Side-chain swaps in an antibody Fv against glutamate-ammonia-ligase adenylyltransferase

The site posed a mixed chemical problem: helices and loops that placed charged side chains beside leucines, a proline and glycines, which offer little but backbone. The target was glutamate-ammonia-ligase adenylyltransferase from Betaproteobacteria. Every structure and outcome here was computed, and none came from measurement.

Target sequence: MRQKMLDGHPNNSELFDLKHDRGGIVDVEFIVQYLLLAHAARYPQLADNIGNLALLKRAGELGLIPGELASRVAEAYRDYRRLQHTMRLQGSEKARVPTGEIATHAEAVQALWQQVFTAGS

Starting Fv: VH: EVQLVESGGGLVQPGGSLRLSCAASGFTSSSIDAHWVRQAPGKGLEWVAYINTLAGEISYADSVKGRFTISADTSKNTAYLQMNSLRAEDTAVYYCARRDDDTSRAMAYWGQGTLVTVSS VL: DIQMTQSPSSLSASVGDRVTITCRASQSIINFLAWYQQKPGKAPKLLIYSINLLHSGVPSRFSGSRSGTDFTLTISSLQPEDFATYYCQQFYLPSLTVTFGQGTKVEIK

Computed backbone of the complex, before any changes:
Amino acid sequence: MRQKMLDGHPNNSELFDLKHDRGGIVDVEFIVQYLLLAHAARYPQLADNIGNLALLKRAGELGLIPGELASRVAEAYRDYRRLQHTMRLQGSEKARVPTGEIATHAEAVQALWQQVFTAGS
Amino acid sequence: EVQLVESGGGLVQPGGSLRLSCAASGFTSSSIDAHWVRQAPGKGLEWVAYINTLAGEISYADSVKGRFTISADTSKNTAYLQMNSLRAEDTAVYYCARRDDDTSRAMAYWGQGTLVTVSS
Amino acid sequence: DIQMTQSPSSLSASVGDRVTITCRASQSIINFLAWYQQKPGKAPKLLIYSINLLHSGVPSRFSGSRSGTDFTLTISSLQPEDFATYYCQQFYLPSLTVTFGQGTKVEIK
């Protein structure tokens, strides 16, 4: 599913698409959805009334993911959402930024993605 | 700076009891995610028990089930191992180990160990 | 009950050698695999958690990898301080049990 969403939103520029590029907003949201599906039955502390940021922090506290990556991805998501909102107020239709400005955020999201999805099956 | 200090080891006869303590300092979380791991002389590492107060989880190795009880007092940041019906094969150095908040559930911090000798 | 079969039980190597230690899990443990170093008379020290993440302060010559249920610790260029015993460890959450491999002693040749 993730690859089909990437194929539907090509980005051939040197700018980073905050929503759709690897390490962007959509990847964070897939990670959160997976953590809920995989763990909420055993760890009800993940269910109900918490947003994406709180869920990431709770998963780190429970040791389900590395706490350091949880914190970095939460910060990346927060910054991505701020940038996306700011660019919409300026009339931009697509939230794209120079790749170097968010490289460390994208690396953190991709590292967590590997921990969660690349079980080496 | 995180520190773990085990205490309560000593010499005890078979069938006897001991209570080990693992006092922690330098952790920011009030929850406890702790293991007891033992090492018999000249042997490898053997996991004994686990407690996670945040997740409400307790587990034991089969070799100690029914004889050992792990517990924790979060107000003292201390984990305990109550060891009953001790046997000669329980002779070992007992380590406590705890998770670092920045890792997954790996044992990032270890105490110095406390020796338990079970002998007639 | 998840068994961790570690090999070899010992090896001799020279400073500068590439060293490889393997653990095989008896079932899938996903990414709940860690590696520890222990020197005589000392507590174990965490090297790697979650298969391939280096713990703080661990030199980059240490790395971890996975192929199915086979896990590998690699030291790319052995140093004098690396002569120790190494253990793999699983903590598969559905079972809530922990198993160590039997250890691999790395000795100077």

H: and L: mark the antibody's heavy and light chains, and unprefixed residues are the target's. Numbering is sequential along each chain and follows no antibody scheme. Each mutant was compared with the parent, meaning the best design up to that point.

Swapping L to P at position H:54, in CDR-H2, made predicted binding much weaker. The leucine had rested against E61 and L62 while its backbone hydrogen-bonded to Q45, and the mutant could not be placed reliably on the target. Proline lacks an amide hydrogen and constrains the backbone, so it may have disturbed both kinds of contact.

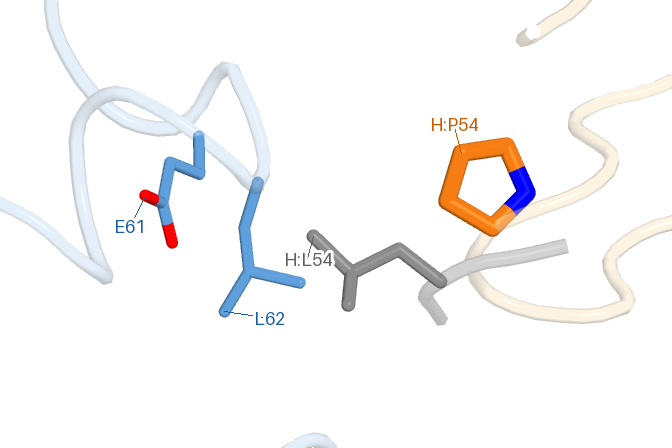
L to P at position H:54, with the old side chain in gray, the new one in orange, and target residues E61 and L62 in blue. Here and below, any dashes link polar atoms that lie close in one sampled model; the text goes by what most predictions agree on, which may be fewer bonds.

A mutant combining L to I at position H:54 with L to G at position L:53 was predicted to bind far more weakly. It gave no trustworthy binding geometry. Isoleucine branches closer to the backbone and may have fitted E61 and L62 poorly, while glycine removed a CDR-L2 side chain that had lain against P66 and Q115. Either could have been responsible.

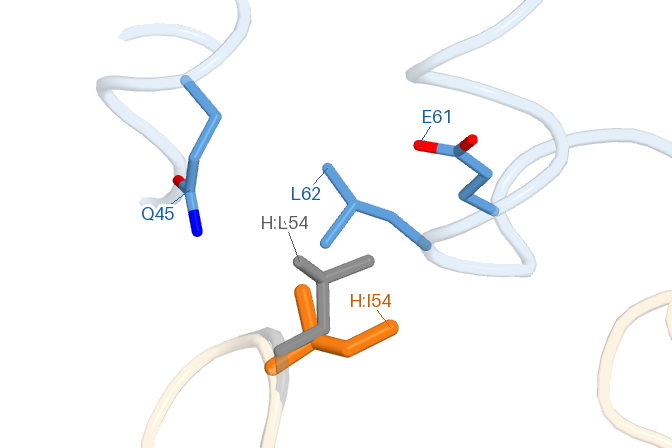
L to I at position H:54, shown with Q45, E61 and L62.

With D to Y at position H:101, in CDR-H3, predicted binding was stronger, and this mutant became the parent. The aspartate had only grazed G67. Tyrosine lay against G60, E61 and G67 and made a backbone-to-backbone hydrogen bond with G67, which H:D102 gave up. H:D102 gained a hydrogen bond to the backbone of E68, and H:S104 to that of G63. Glycines leave room for a ring to settle on the main chain, which probably helped, as may removing a negative charge near E61 and E68.

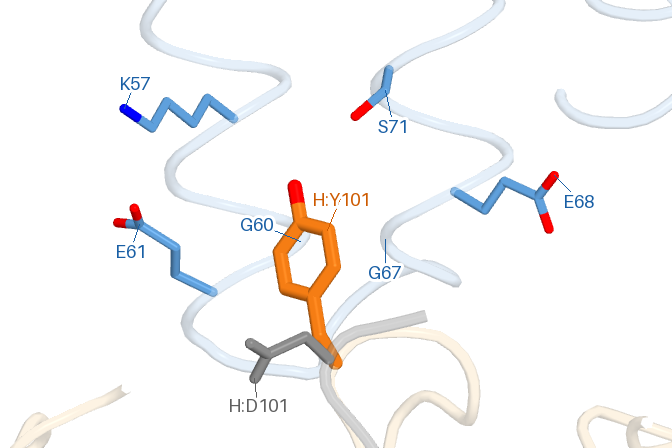
D to Y at position H:101, among K57, G60, E61, G67, E68 and S71.

Pairing A to Q at position H:55 with D to W at position H:102 was computed to be strongly unfavorable. Glutamine kept alanine's contact with Y43, reached L62 and hydrogen-bonded to Q45. Tryptophan lay on G67 and E68, relieving a close approach of like charges but forfeiting aspartate's bond to the E68 backbone. Elsewhere, H:L54 came off L62, L:F32 came off L64, and H:R105 lost its hydrogen bond to Y43. The added bulk seemingly displaced contacts worth more than those it made.

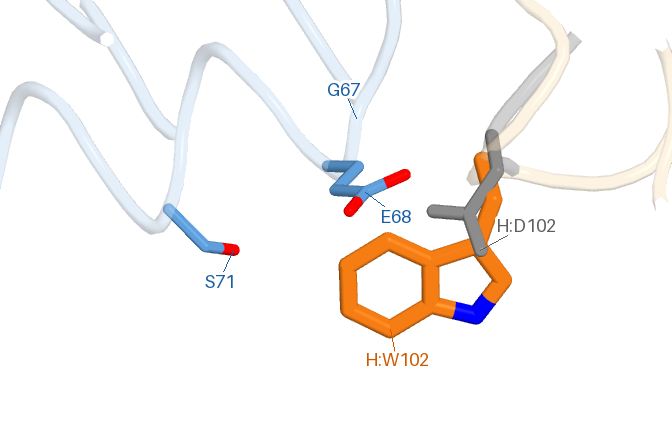
D to W at position H:102, beside G67, E68 and S71.

Predicted binding was much weaker after L to S at position H:54. Serine held no lasting contact with the target, losing even the backbone bond to Q45. This suggested that leucine's nonpolar bulk against E61 and L62 also held the loop in place for that bond.

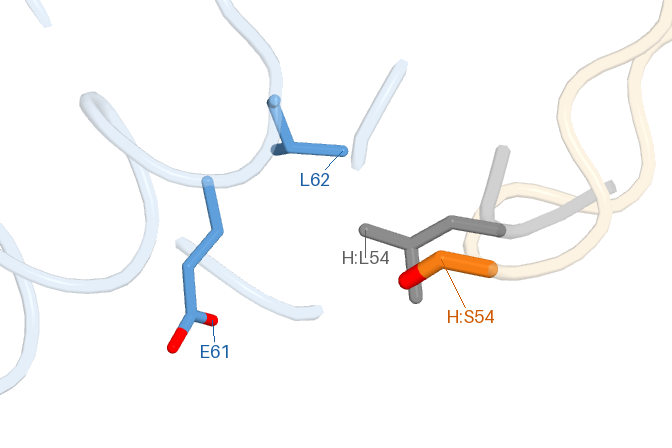
L to S at position H:54, with E61 and L62.

The mutant carrying N to S at position H:52 and Y to D at position L:92 was predicted to bind more tightly, and both swaps were carried forward. Neither position touched the target consistently before or after, although the backbone of neighboring L:L93 gained a hydrogen bond to R42. An indirect effect on loop shape was plausible, but neither swap could be credited alone.

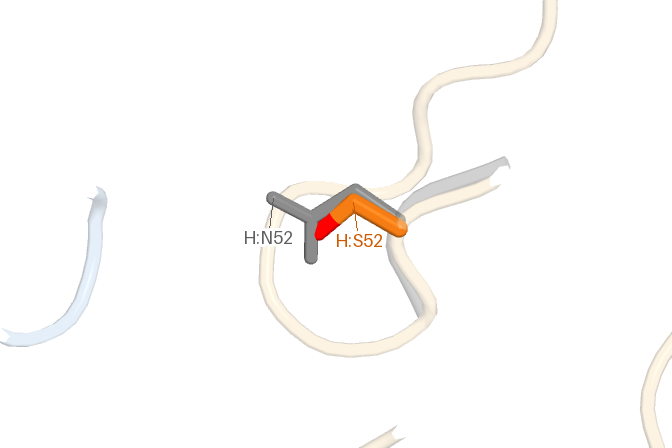
N to S at position H:52, with no target residue near enough to draw.

Changing E to P at position H:57 was computed to be highly unfavorable. The glutamate had formed a salt bridge with R42, and had both hydrogen-bonded to Y43 and leaned against it. Proline, with no charge or polar side-chain group, kept none of this, which likely explained the drop.

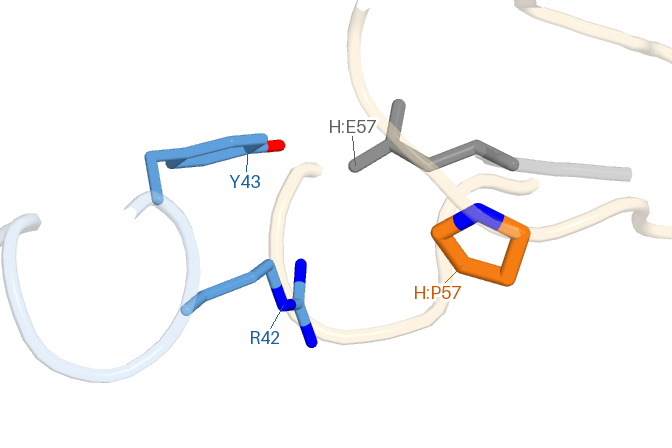
E to P at position H:57, shown with R42 and Y43.

Together, D to N at position H:102 and I to D at position L:30 left predicted binding about the same, so the parent stayed. Asparagine preserved aspartate's contact with E68 and the bond to its backbone, suggesting that the charge was dispensable. In CDR-L1, isoleucine had rested on G120, whereas aspartate only brushed A119 and G120.

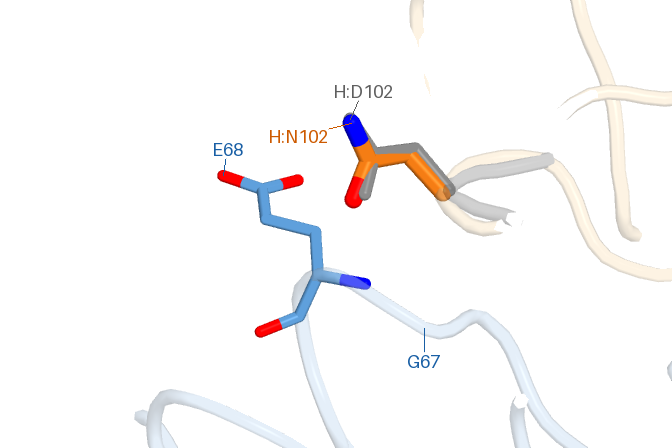
D to N at position H:102, next to G67 and E68.

Swapping P to F at position L:94, in CDR-L3, made no real difference to predicted binding and was not kept. Both residues merely skimmed R42, so the aromatic ring apparently found no new surface to cover.

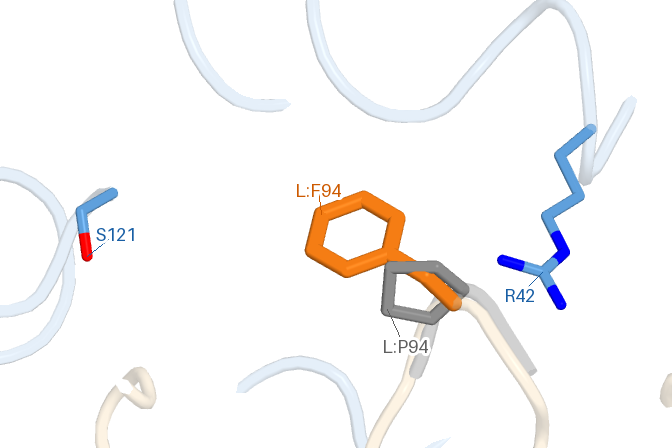
P to F at position L:94, with R42 and S121.

With R to I at position H:99 and F to Y at position L:32, the Fv was predicted to bind much more weakly. Arginine had hydrogen-bonded to the backbone of G60 and E61, which an isoleucine side chain cannot do, and the position lost steady contact. Tyrosine retained phenylalanine's contact with L64 and added a bond to its backbone. Losing the arginine was the likelier cause, though it was not tested separately.

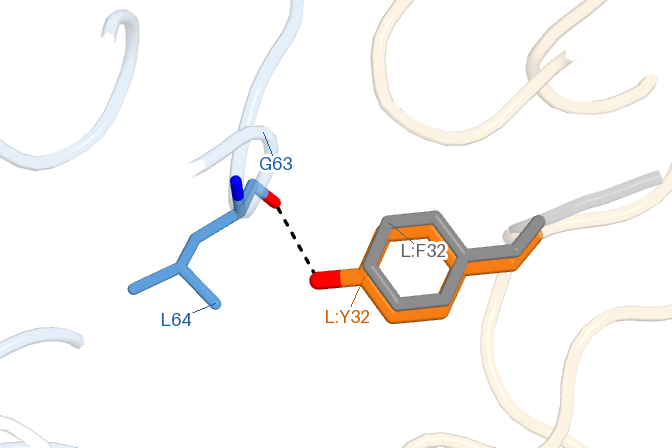
F to Y at position L:32, beside G63 and L64.

The combination of E to W at position H:57 and S to D at position H:104 was computed to be very unfavorable. Tryptophan covered R42 and Y43 without glutamate's salt bridge or hydrogen bond. Serine had bonded to the G63 backbone and sat against P66, and aspartate scarcely reached either. H:R99 gained contact with G63, but hydrogen bonds vanished between H:D102 and E68, H:R105 and Y43, and L:S50 and Q115. Extra packing appeared to be a poor substitute for this polar network.

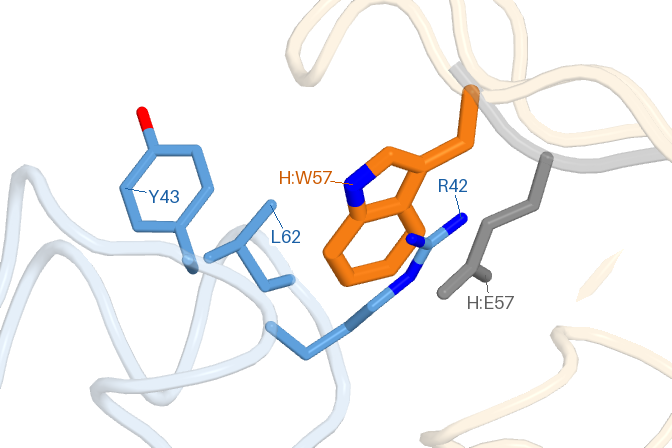
E to W at position H:57, with R42, Y43 and L62.

Predicted binding was essentially unchanged by N to L at position L:52, and the parent was retained. Asparagine's hydrogen bond to Q115 gave way to a glancing contact. That bond probably contributed little, perhaps because water could satisfy the same groups.

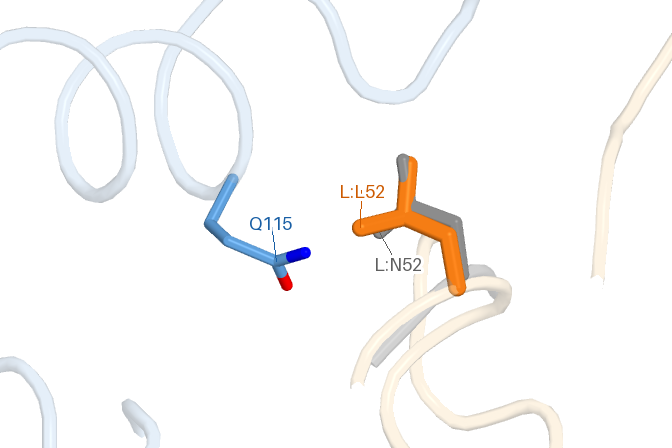
N to L at position L:52, near Q115.

A mutant with E to M at position H:57 and S to T at position L:50 was predicted to bind more weakly. Methionine lay against R42 and Y43 but lacked glutamate's polar bonds, while threonine hydrogen-bonded to Q115 in place of serine's backbone bond. H:Y101 gained bonds to S71 and the G67 backbone, and L:L53 met Q115. However, H:S104 left P66, and the bonds from H:R105 to Y43 and from L:L93 to R42 disappeared. The losses around R42 and Y43 plausibly outweighed the gains.

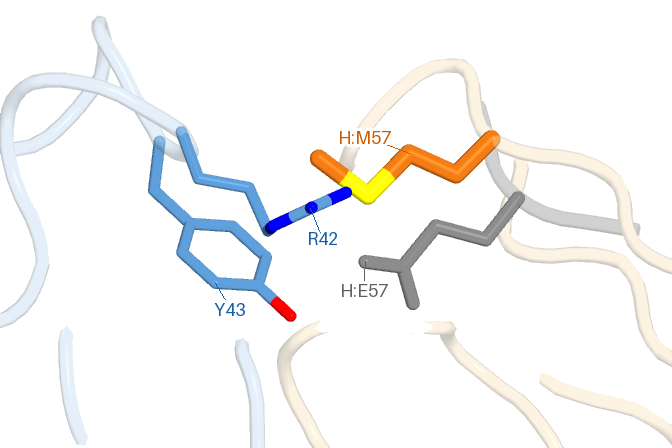
E to M at position H:57, alongside R42 and Y43.

Introducing E to G at position H:57 along with Y to Q at position H:101 made predicted binding far weaker. Glycine kept no stable hold on R42 or Y43. Glutamine preserved tyrosine's contact with G60 and E61 and its backbone bond, but no longer covered G67. H:R99 also lost its bond to G60, and H:R105 its bond to Y43. The result fitted the other replacements of H:E57, though the missing ring may have contributed.

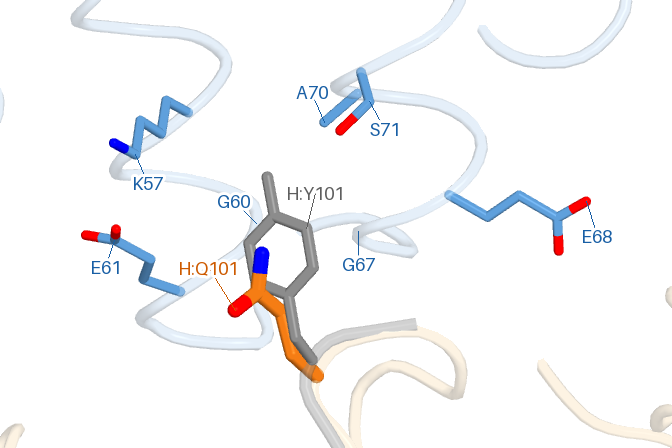
Y to Q at position H:101, among K57, G60, E61, G67, E68, A70 and S71.

On its own, I to D at position L:30 was computed to be roughly neutral and was not adopted. Isoleucine's contact with G120 disappeared with nothing steady replacing it, implying that it mattered little.

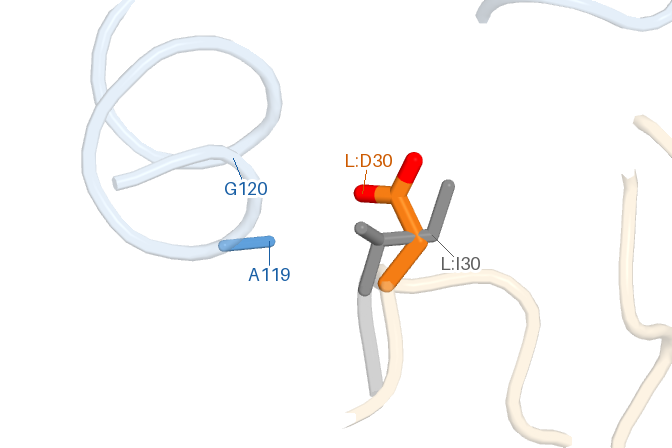
I to D at position L:30, shown with A119 and G120.

The best design overall carried D to Y at position H:101, N to S at position H:52 and Y to D at position L:92. It was predicted to bind much more tightly than the starting Fv, and its interface was modelled with confidence.

Final Fv: VH: EVQLVESGGGLVQPGGSLRLSCAASGFTSSSIDAHWVRQAPGKGLEWVAYISTLAGEISYADSVKGRFTISADTSKNTAYLQMNSLRAEDTAVYYCARRDYDTSRAMAYWGQGTLVTVSS VL: DIQMTQSPSSLSASVGDRVTITCRASQSIINFLAWYQQKPGKAPKLLIYSINLLHSGVPSRFSGSRSGTDFTLTISSLQPEDFATYYCQQFDLPSLTVTFGQGTKVEIK

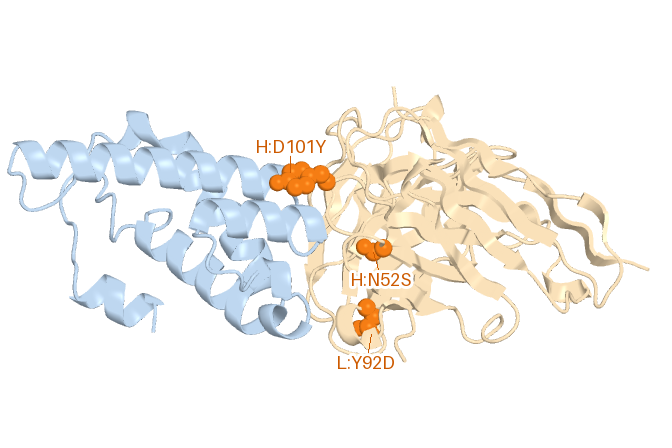
The whole final complex, with the target in pale blue, the binder in pale orange and the side chains that differ from the start as orange spheres.

For this target, the predictions favored an interface anchored by the heavy chain: leucine at H:54 against E61 and L62, glutamate at H:57 pairing with R42 and Y43, and tyrosine at H:101 over G60, E61 and G67. Less directly, they supported arginines at H:99 and H:105 as hydrogen-bond donors to the target backbone and, for H:105, to Y43, along with small polar residues at H:102 and H:104. H:S52 and L:D92 were favored as a pair, while L:30, L:52 and L:94 tolerated the swaps tried. The predictions argued against proline or serine at H:54, against giving up the carboxylate at H:57, and against adding bulk at the expense of established hydrogen bonds.